Stepwise mutation of a minibinder against CheX

The target is chemotaxis protein CheX from a Gammaproteobacteria bacterium.

Target sequence: MINEQELSVFVESALEFFYKNTGIAASMDEPRIELIDPPIRDVVGLIEISGVAKGFVYTTAKREDITHLLNAMGEKEVDGFMIQDIVGELASIISSNARHKFGDKFKVSVPKILVPGGRKVMETSLTVLVLPIRWRSAVFEVVIGVELDHQEMSHEQHIE

Starting binder: EDERARRLRGFDLDRFYREGEGETLESLLAIFFELFAVVQEAAAYAREPTDDPEEAARRRALLLEATRVANEAFRTLGKRWNRRRAQ

Predicted structure:
């Protein structure tokens, strides 16, 4: 199982991405749990996790929010290739950092970039944690659907 | 049954509002992921088969309550975090 501290890599990687590419820090808005309908916006960067546990992490955002990012990076005329490419860069950084962090514990896939058109991107009723990453007025959601060991600070025996 | 609901309600409020909790990003995320794990346990319990419709309803109600409590904690702690970062 992935423990709680290991999941921070997904959020920290997303925050680092915005600063590295724009010089403007992103922040984390209040998370939420979704039981049935995980958020799916216009573009999805999907990372699958397998090994001793399975699940997924994905990022998703609206085209207008992705366009705002690209405009800040100097792109005046934005097309669909640019939009998919920058989402792919974000997903690639998250995937690379996760592989480095997890080592042999889990397999972390090469990201898939999807333009769902209103379709589901996974066929599961898994409970997800949604962490909105706000960069200026734009929102990129990090969605985590992996199993965790239950843990309290004083009850380490519950993890194993 | 009531033990799972008791664990969520009894631990969340006291533990997550103590002074010094969530002061670093790492410690804040650990709290969020702990709450997420508890809700995942409630969801797994709600999916377990039962032939008693009253028990099925109780498990579903427990999941909804656990989710509500976790999301309330996320709002409180997330807003506190964002205030500190803005300073």

All structures here are computed, and every effect on binding comes from a calculated interface score rather than an experiment.

The first step makes E21W, F33W and N71D in the binder. E21 has no stable contact, F33 sits against target E4, L7, S8, L129 and I144, and N71 touches target R32 and hydrogen-bonds to the I33 backbone. The modelled interface deteriorates sharply, so the starting design remains the baseline. W33 loses target S8 and L129 while reaching L148, and D71 loses the hydrogen bond. Aspartate has no amide to donate that bond, a plausible part of the cost.

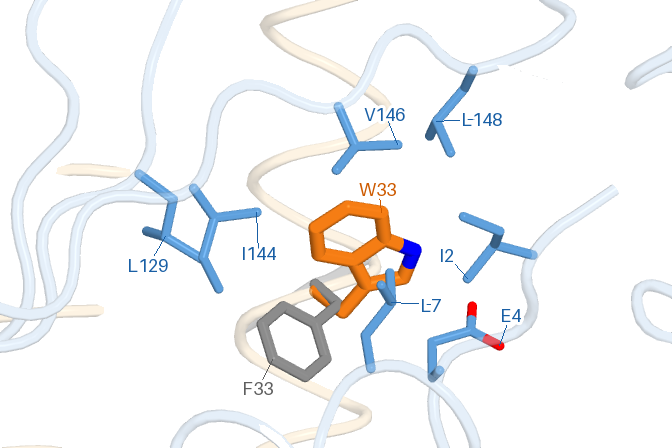
F33W near target E4, L7, I144 and L148, with the old side chain gray, the new one orange and target residues blue. Throughout, dashed lines are the polar contacts of just the one model drawn; the description keeps to bonds found in a majority of the models.

Next come R15H, E34K and F74K. R15 is off the interface, E34 grazes target E4, and F74 covers target P31, R32, I33 and L129. This variant is much less likely to bind, by the model, and is dropped. K34 now rests against target E4, but K74 only brushes E30, P31 and R32. A charged lysine is probably a poor cover for this largely nonpolar patch.

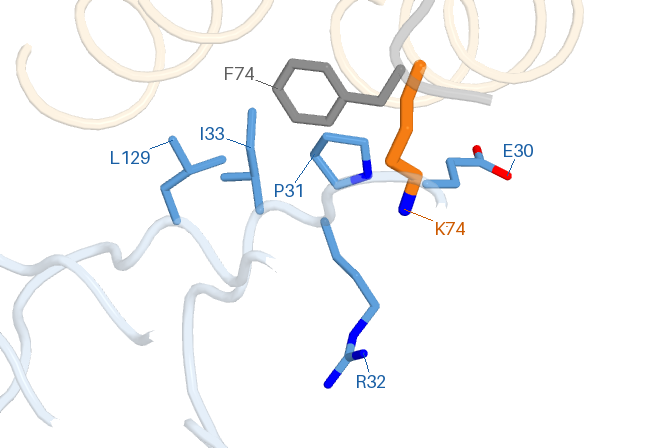
F74K beside target P31, R32, I33 and L129.

L25R, L64H and K79F replace residues with only faint contacts: L25 with target E12, L15 and M28, L64 with L35, and K79 with E30. The predicted effect is negative, and the baseline stays. H64 settles against target L35, while R25 and F79 hold no contact. These small changes do not clearly explain the loss.

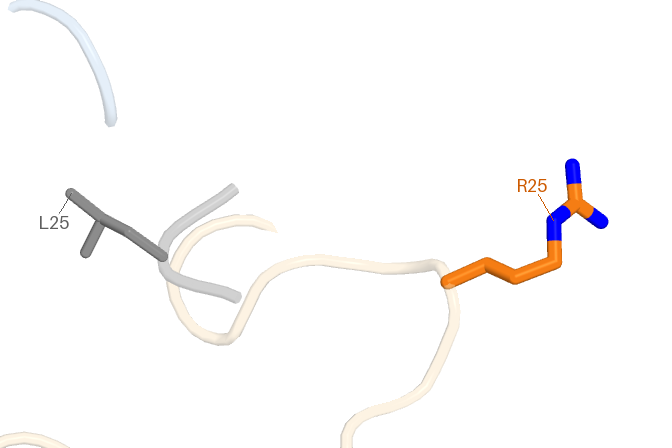
L25R, with the old binder laid onto the new pose and no target residue close enough to draw.

The following step combines F11Y, E34R and V38L. F11 skims target E152, E34 skims E4, and V38 leans on H150. The score is essentially unchanged, and the mutations are not kept. R34 meets target E4, while Y11 and L38 make no lasting contact, so these edge interactions may matter little or offset each other.

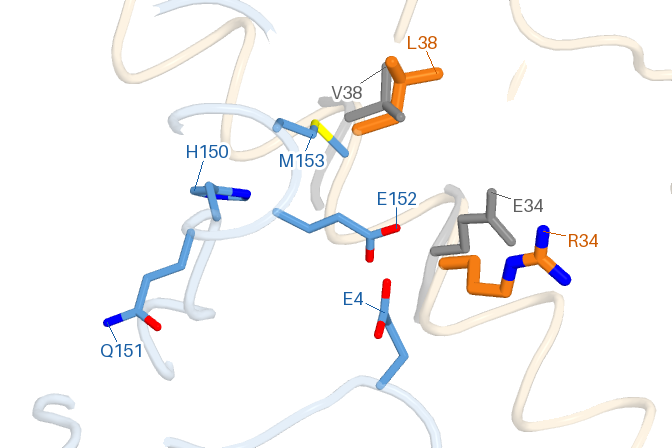
E34R and V38L with target E4 and H150 through M153.

N71I alone replaces the asparagine that touches target R32 and bonds to the I33 backbone. It is expected to reduce affinity greatly and is discarded. I71 makes no stable contact, and binder T67 also loses target I33 and L35. An isoleucine side chain cannot hydrogen-bond, so the amide likely anchors this helix to the edge of the target strand.

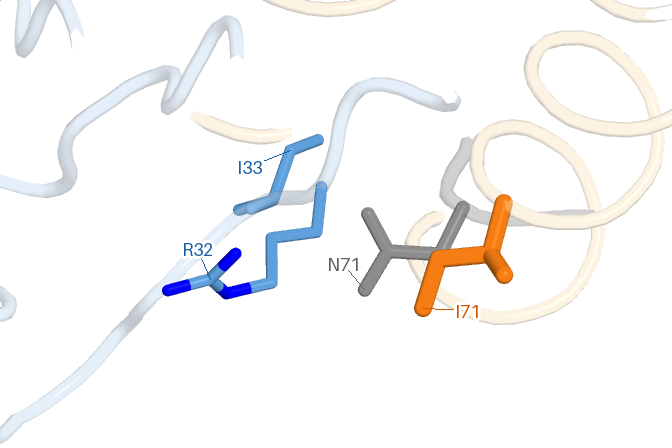
N71I next to target R32 and I33.

With F11R, A70L and K79Y, the old residues only graze the target, at E152, I33 and E30 respectively. The result is far inferior by the score and is set aside. R11 has no contact, L70 and Y79 remain marginal, and binder E26 comes close to target E12. That pairing of like charges may hurt, but the contacts hardly account for so large a drop.

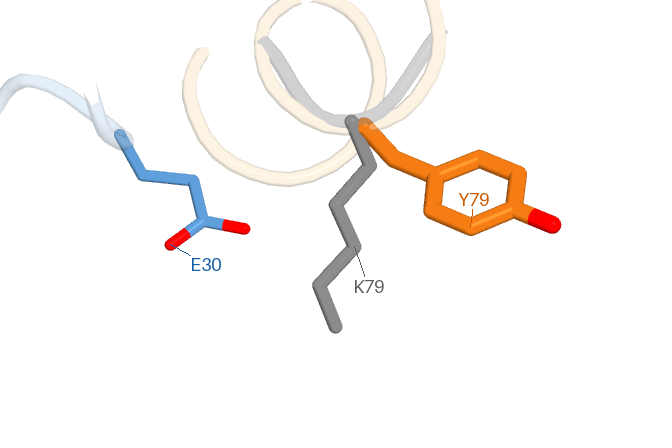
K79Y near target E30.

F32Y adds a hydroxyl to the ring lying on target M28 and P31. The modelled interface improves, and this becomes the baseline. Y32 keeps the same partners, while binder V38 gains target M153 and N71 gains side-chain contact with I33. The hydroxyl makes no evident hydrogen bond, so a subtle change in seating may be responsible.

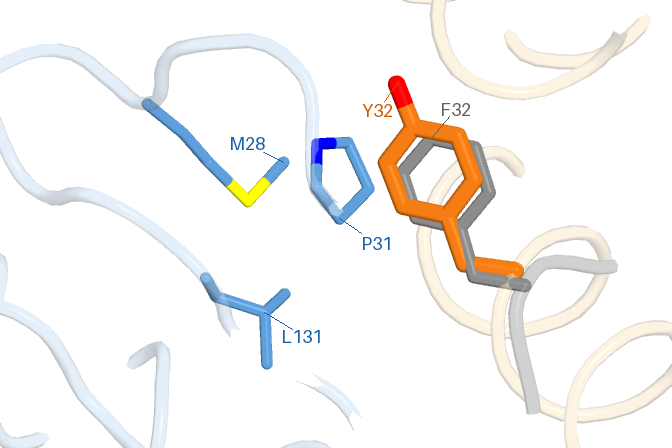
F32Y with target M28, P31 and L131.

Then come Y32W, K79R and R85L. Y32 lies on target M28 and P31, K79 is free, and R85 brushes target A26 and S27. The predicted effect is strongly negative, so the Y32 baseline stands. W32 additionally reaches target L131, R79 grazes E30, and L85 loses contact. Tryptophan could be too bulky, or the arginine at 85 could be missed; this step cannot separate them.

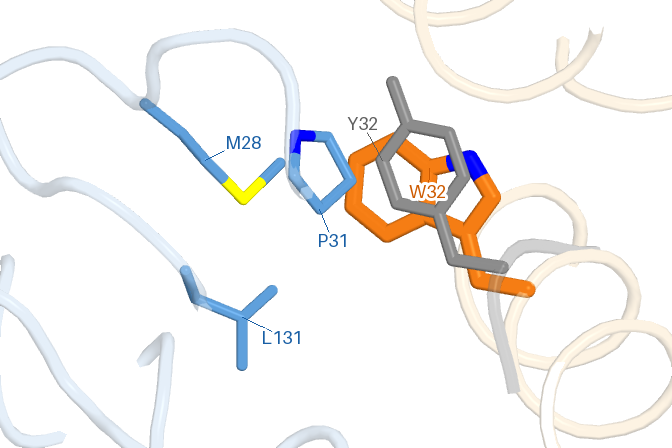
Y32W with target M28, P31 and L131.

A44G removes a methyl group that has no steady target partner. Predicted binding stays level, and the baseline keeps alanine. G44 also touches nothing, and binder V38 loses target M153, which suggests that contact is worth little.

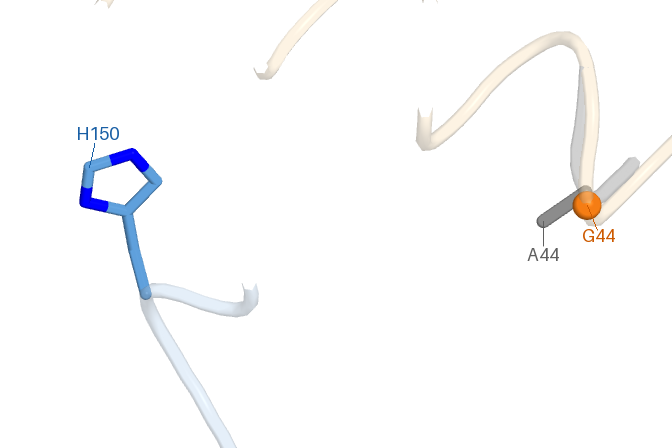
A44G near target H150.

The next step is F36Y, A44V and R75M. F36 nestles among target I33, T127, V128, L129, I144 and L148, while A44 is free and R75 grazes target E30. The variant is about as likely to bind, by the model, and is not adopted. Y36 retains most of the packing and hydrogen-bonds to the backbone of target T127, I144 and V146; V44 and M75 add nothing. The new bonds may only repay the cost of burying a hydroxyl.

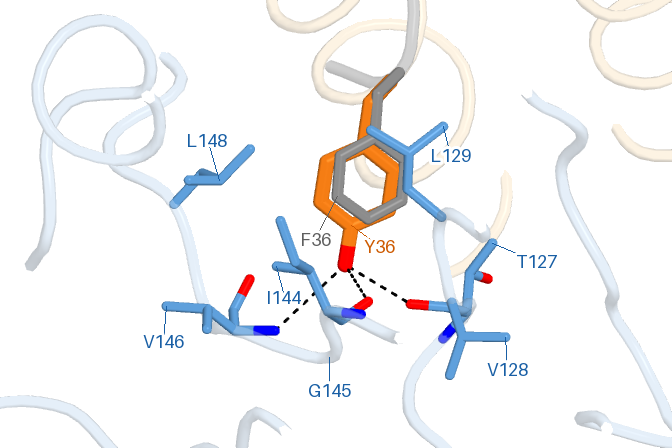
F36Y among target T127, L129, I144 and V146.

F33L, F36V and F74N replace three rings that together cover target L7, P31, I33, L129, I144 and their neighbours. The modelled interface deteriorates severely, leaving the baseline as it is. The binder takes a different pose, with L33 on target N3, E4 and L7, V36 on just T127 and L148, and N74 on R32 and I33, bonding to the latter's backbone. Probably too much nonpolar surface goes at once.

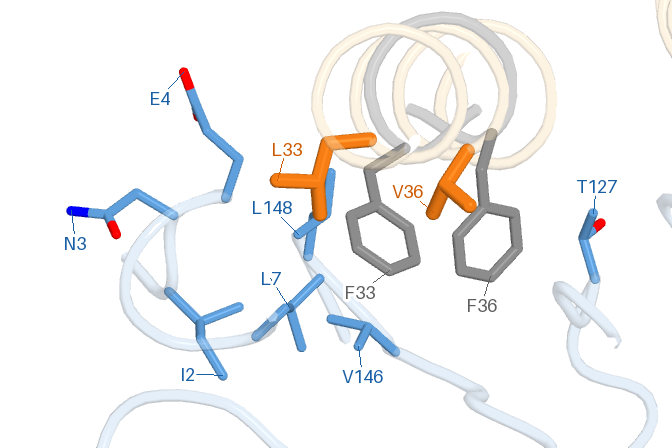
F33L and F36V near target E4, L7, T127 and L148, with the old binder laid onto the new pose.

Now consider E21V, F33A and F74L. E21 is still free, F33 contacts target E4, L7, S8, L129 and I144, and F74 contacts P31, R32, I33 and L129. The combination is expected to enhance affinity, and all three mutations enter the baseline. V21 touches nothing, A33 meets only target N3, and L74 keeps P31, R32 and I33. The pose shifts, bringing binder L29, A30 and A37 onto target L7, E4 and M1. Less bulk may let the helix settle against the target's N-terminus, though no mutation is tested separately.

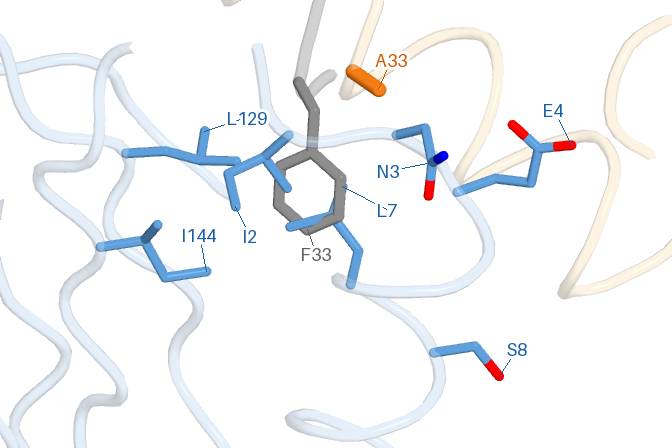
F33A with target N3, E4, L7, L129 and I144.

Q40N, A43S and L63A follow. Q40 bonds to the backbone of target V146, A43 grazes T127, and L63 rests on L35. This design is inferior by the score and is not retained. N40 keeps the bond and touches target M1, and S43 bonds to T127, but A63 scarcely reaches L35. The lost leucine packing may outweigh the polar gain.

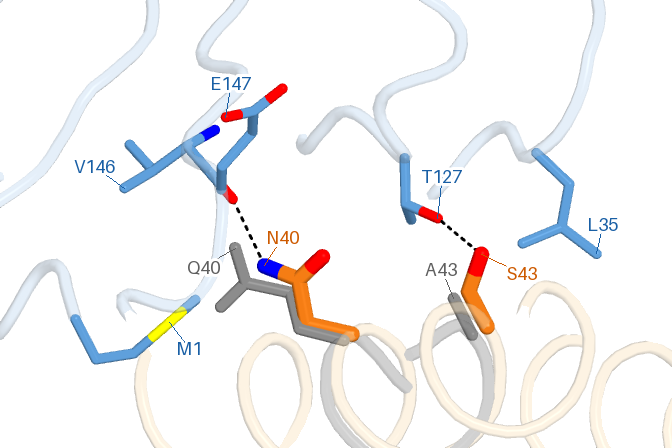
Q40N and A43S with target M1, T127 and V146.

Y32F removes the hydroxyl from the ring on target M28 and P31. The predicted effect is negative, so tyrosine stays. F32 has the same partners, and contacts again offer no explanation, but the preference for tyrosine over phenylalanine now holds in two backgrounds.

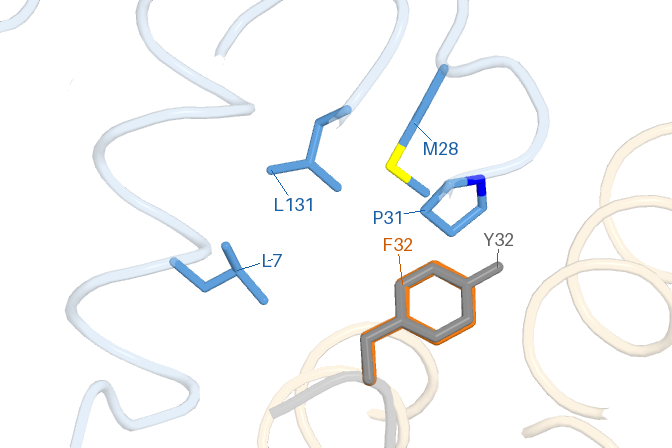
Y32F with target L7, M28, P31 and L131.

In the step with R47I, P49S and L74W, R47 starts in a salt bridge with target E147, P49 is free, and L74 lies on target P31, R32 and I33. The model rates binding much less likely, and the baseline holds. I47 trades the bridge for target L126 and L148, S49 stays free, and W74 adds L129. Binder Q40 also loses its bond to target V146. The missing polar anchors, or crowding by tryptophan, could be responsible.

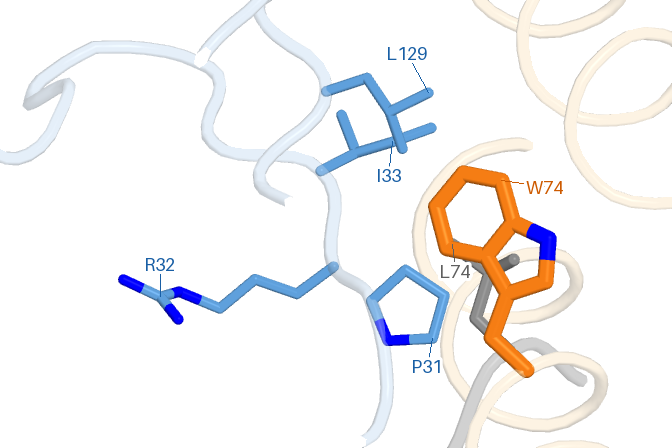
L74W with target P31, R32, I33 and L129.

F36L, R47N and N71Q alter the ring on target I33, T127, V128 and L129, the bridge to E147, and the amide bonded to I33. A large reduction in affinity is predicted, and none is kept. L36 touches only target L129, N47 touches nothing, and Q71 keeps the backbone bond without the packing. Binder Q40 again loses its bond. Weakening several anchors together is the likely cause.

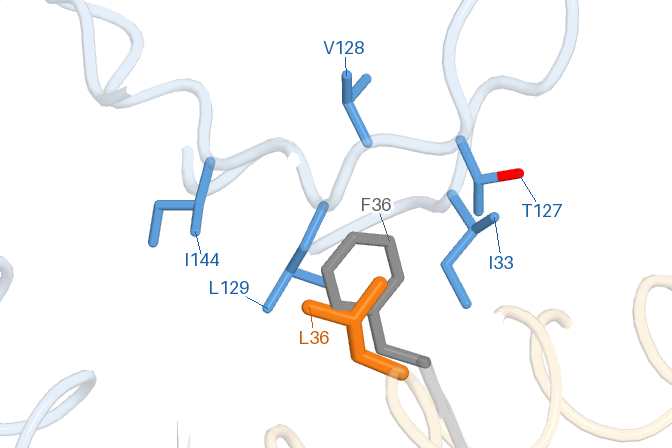
F36L with target I33, T127, V128 and L129.

L13Y, Y32I and V69A change two residues away from the target and the tyrosine on target M28 and P31. The modelled interface improves, and all three are kept. Y13 and A69 make no contact, while I32 adds target L7 and L129 to its partners. Binder L28 and W81 also engage target M28, and N82 bonds to D29. The branched side chain plausibly fits this hollow better, though the other two mutations could help indirectly.

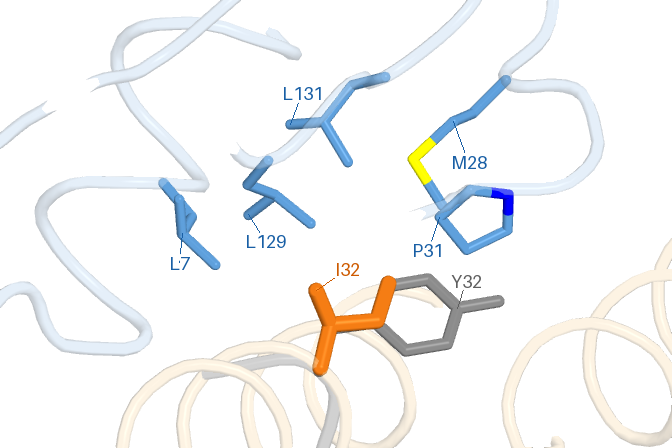
Y32I with target L7, M28, P31 and L129.

That design is the best overall, far superior to the start by the score, and its predicted interface is confident. It carries L13Y, E21V, F32I, F33A, V69A and F74L.

Final binder: EDERARRLRGFDYDRFYREGVGETLESLLAIIAELFAVVQEAAAYAREPTDDPEEAARRRALLLEATRAANEALRTLGKRWNRRRAQ

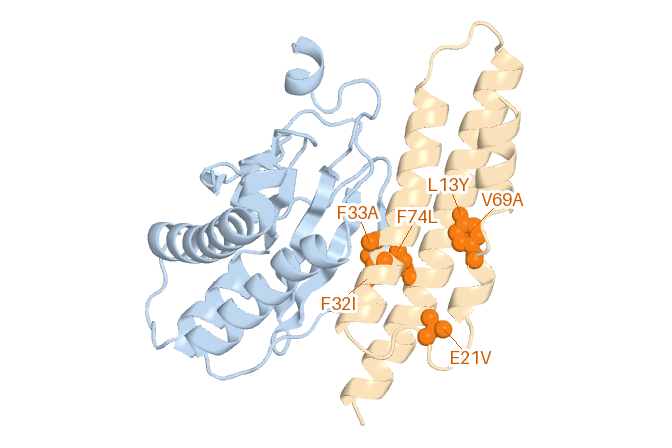
The final complex, with the target pale blue, the binder pale orange and side chains that differ from the start as orange spheres.

For this target, the predictions favor a nonpolar core held by a few polar anchors. Binder position 36 does best with an aromatic ring over target I33, T127, V128 and L129. At 32, against target L7, M28, P31 and L129, isoleucine appears in the best design, and tyrosine outranks phenylalanine. Medium-sized nonpolar residues suit 29 (on target L7, S8 and M28), 63 (on L35) and 74 (on P31 to I33), and 33 can be as small as alanine when paired with L74.

Among the anchors, binder N71 bonding to the target I33 backbone has the most direct support. Q40 to target V146 and R47 to E147 also look worth keeping, as do the bonds from binder W81, N82 and R85 to target S27 through D29. The predictions disfavor replacing N71 and, less certainly because the mutations came in groups, tryptophan at 32, 33 or 74, polar residues at 74, and smaller side chains at 36 or 63.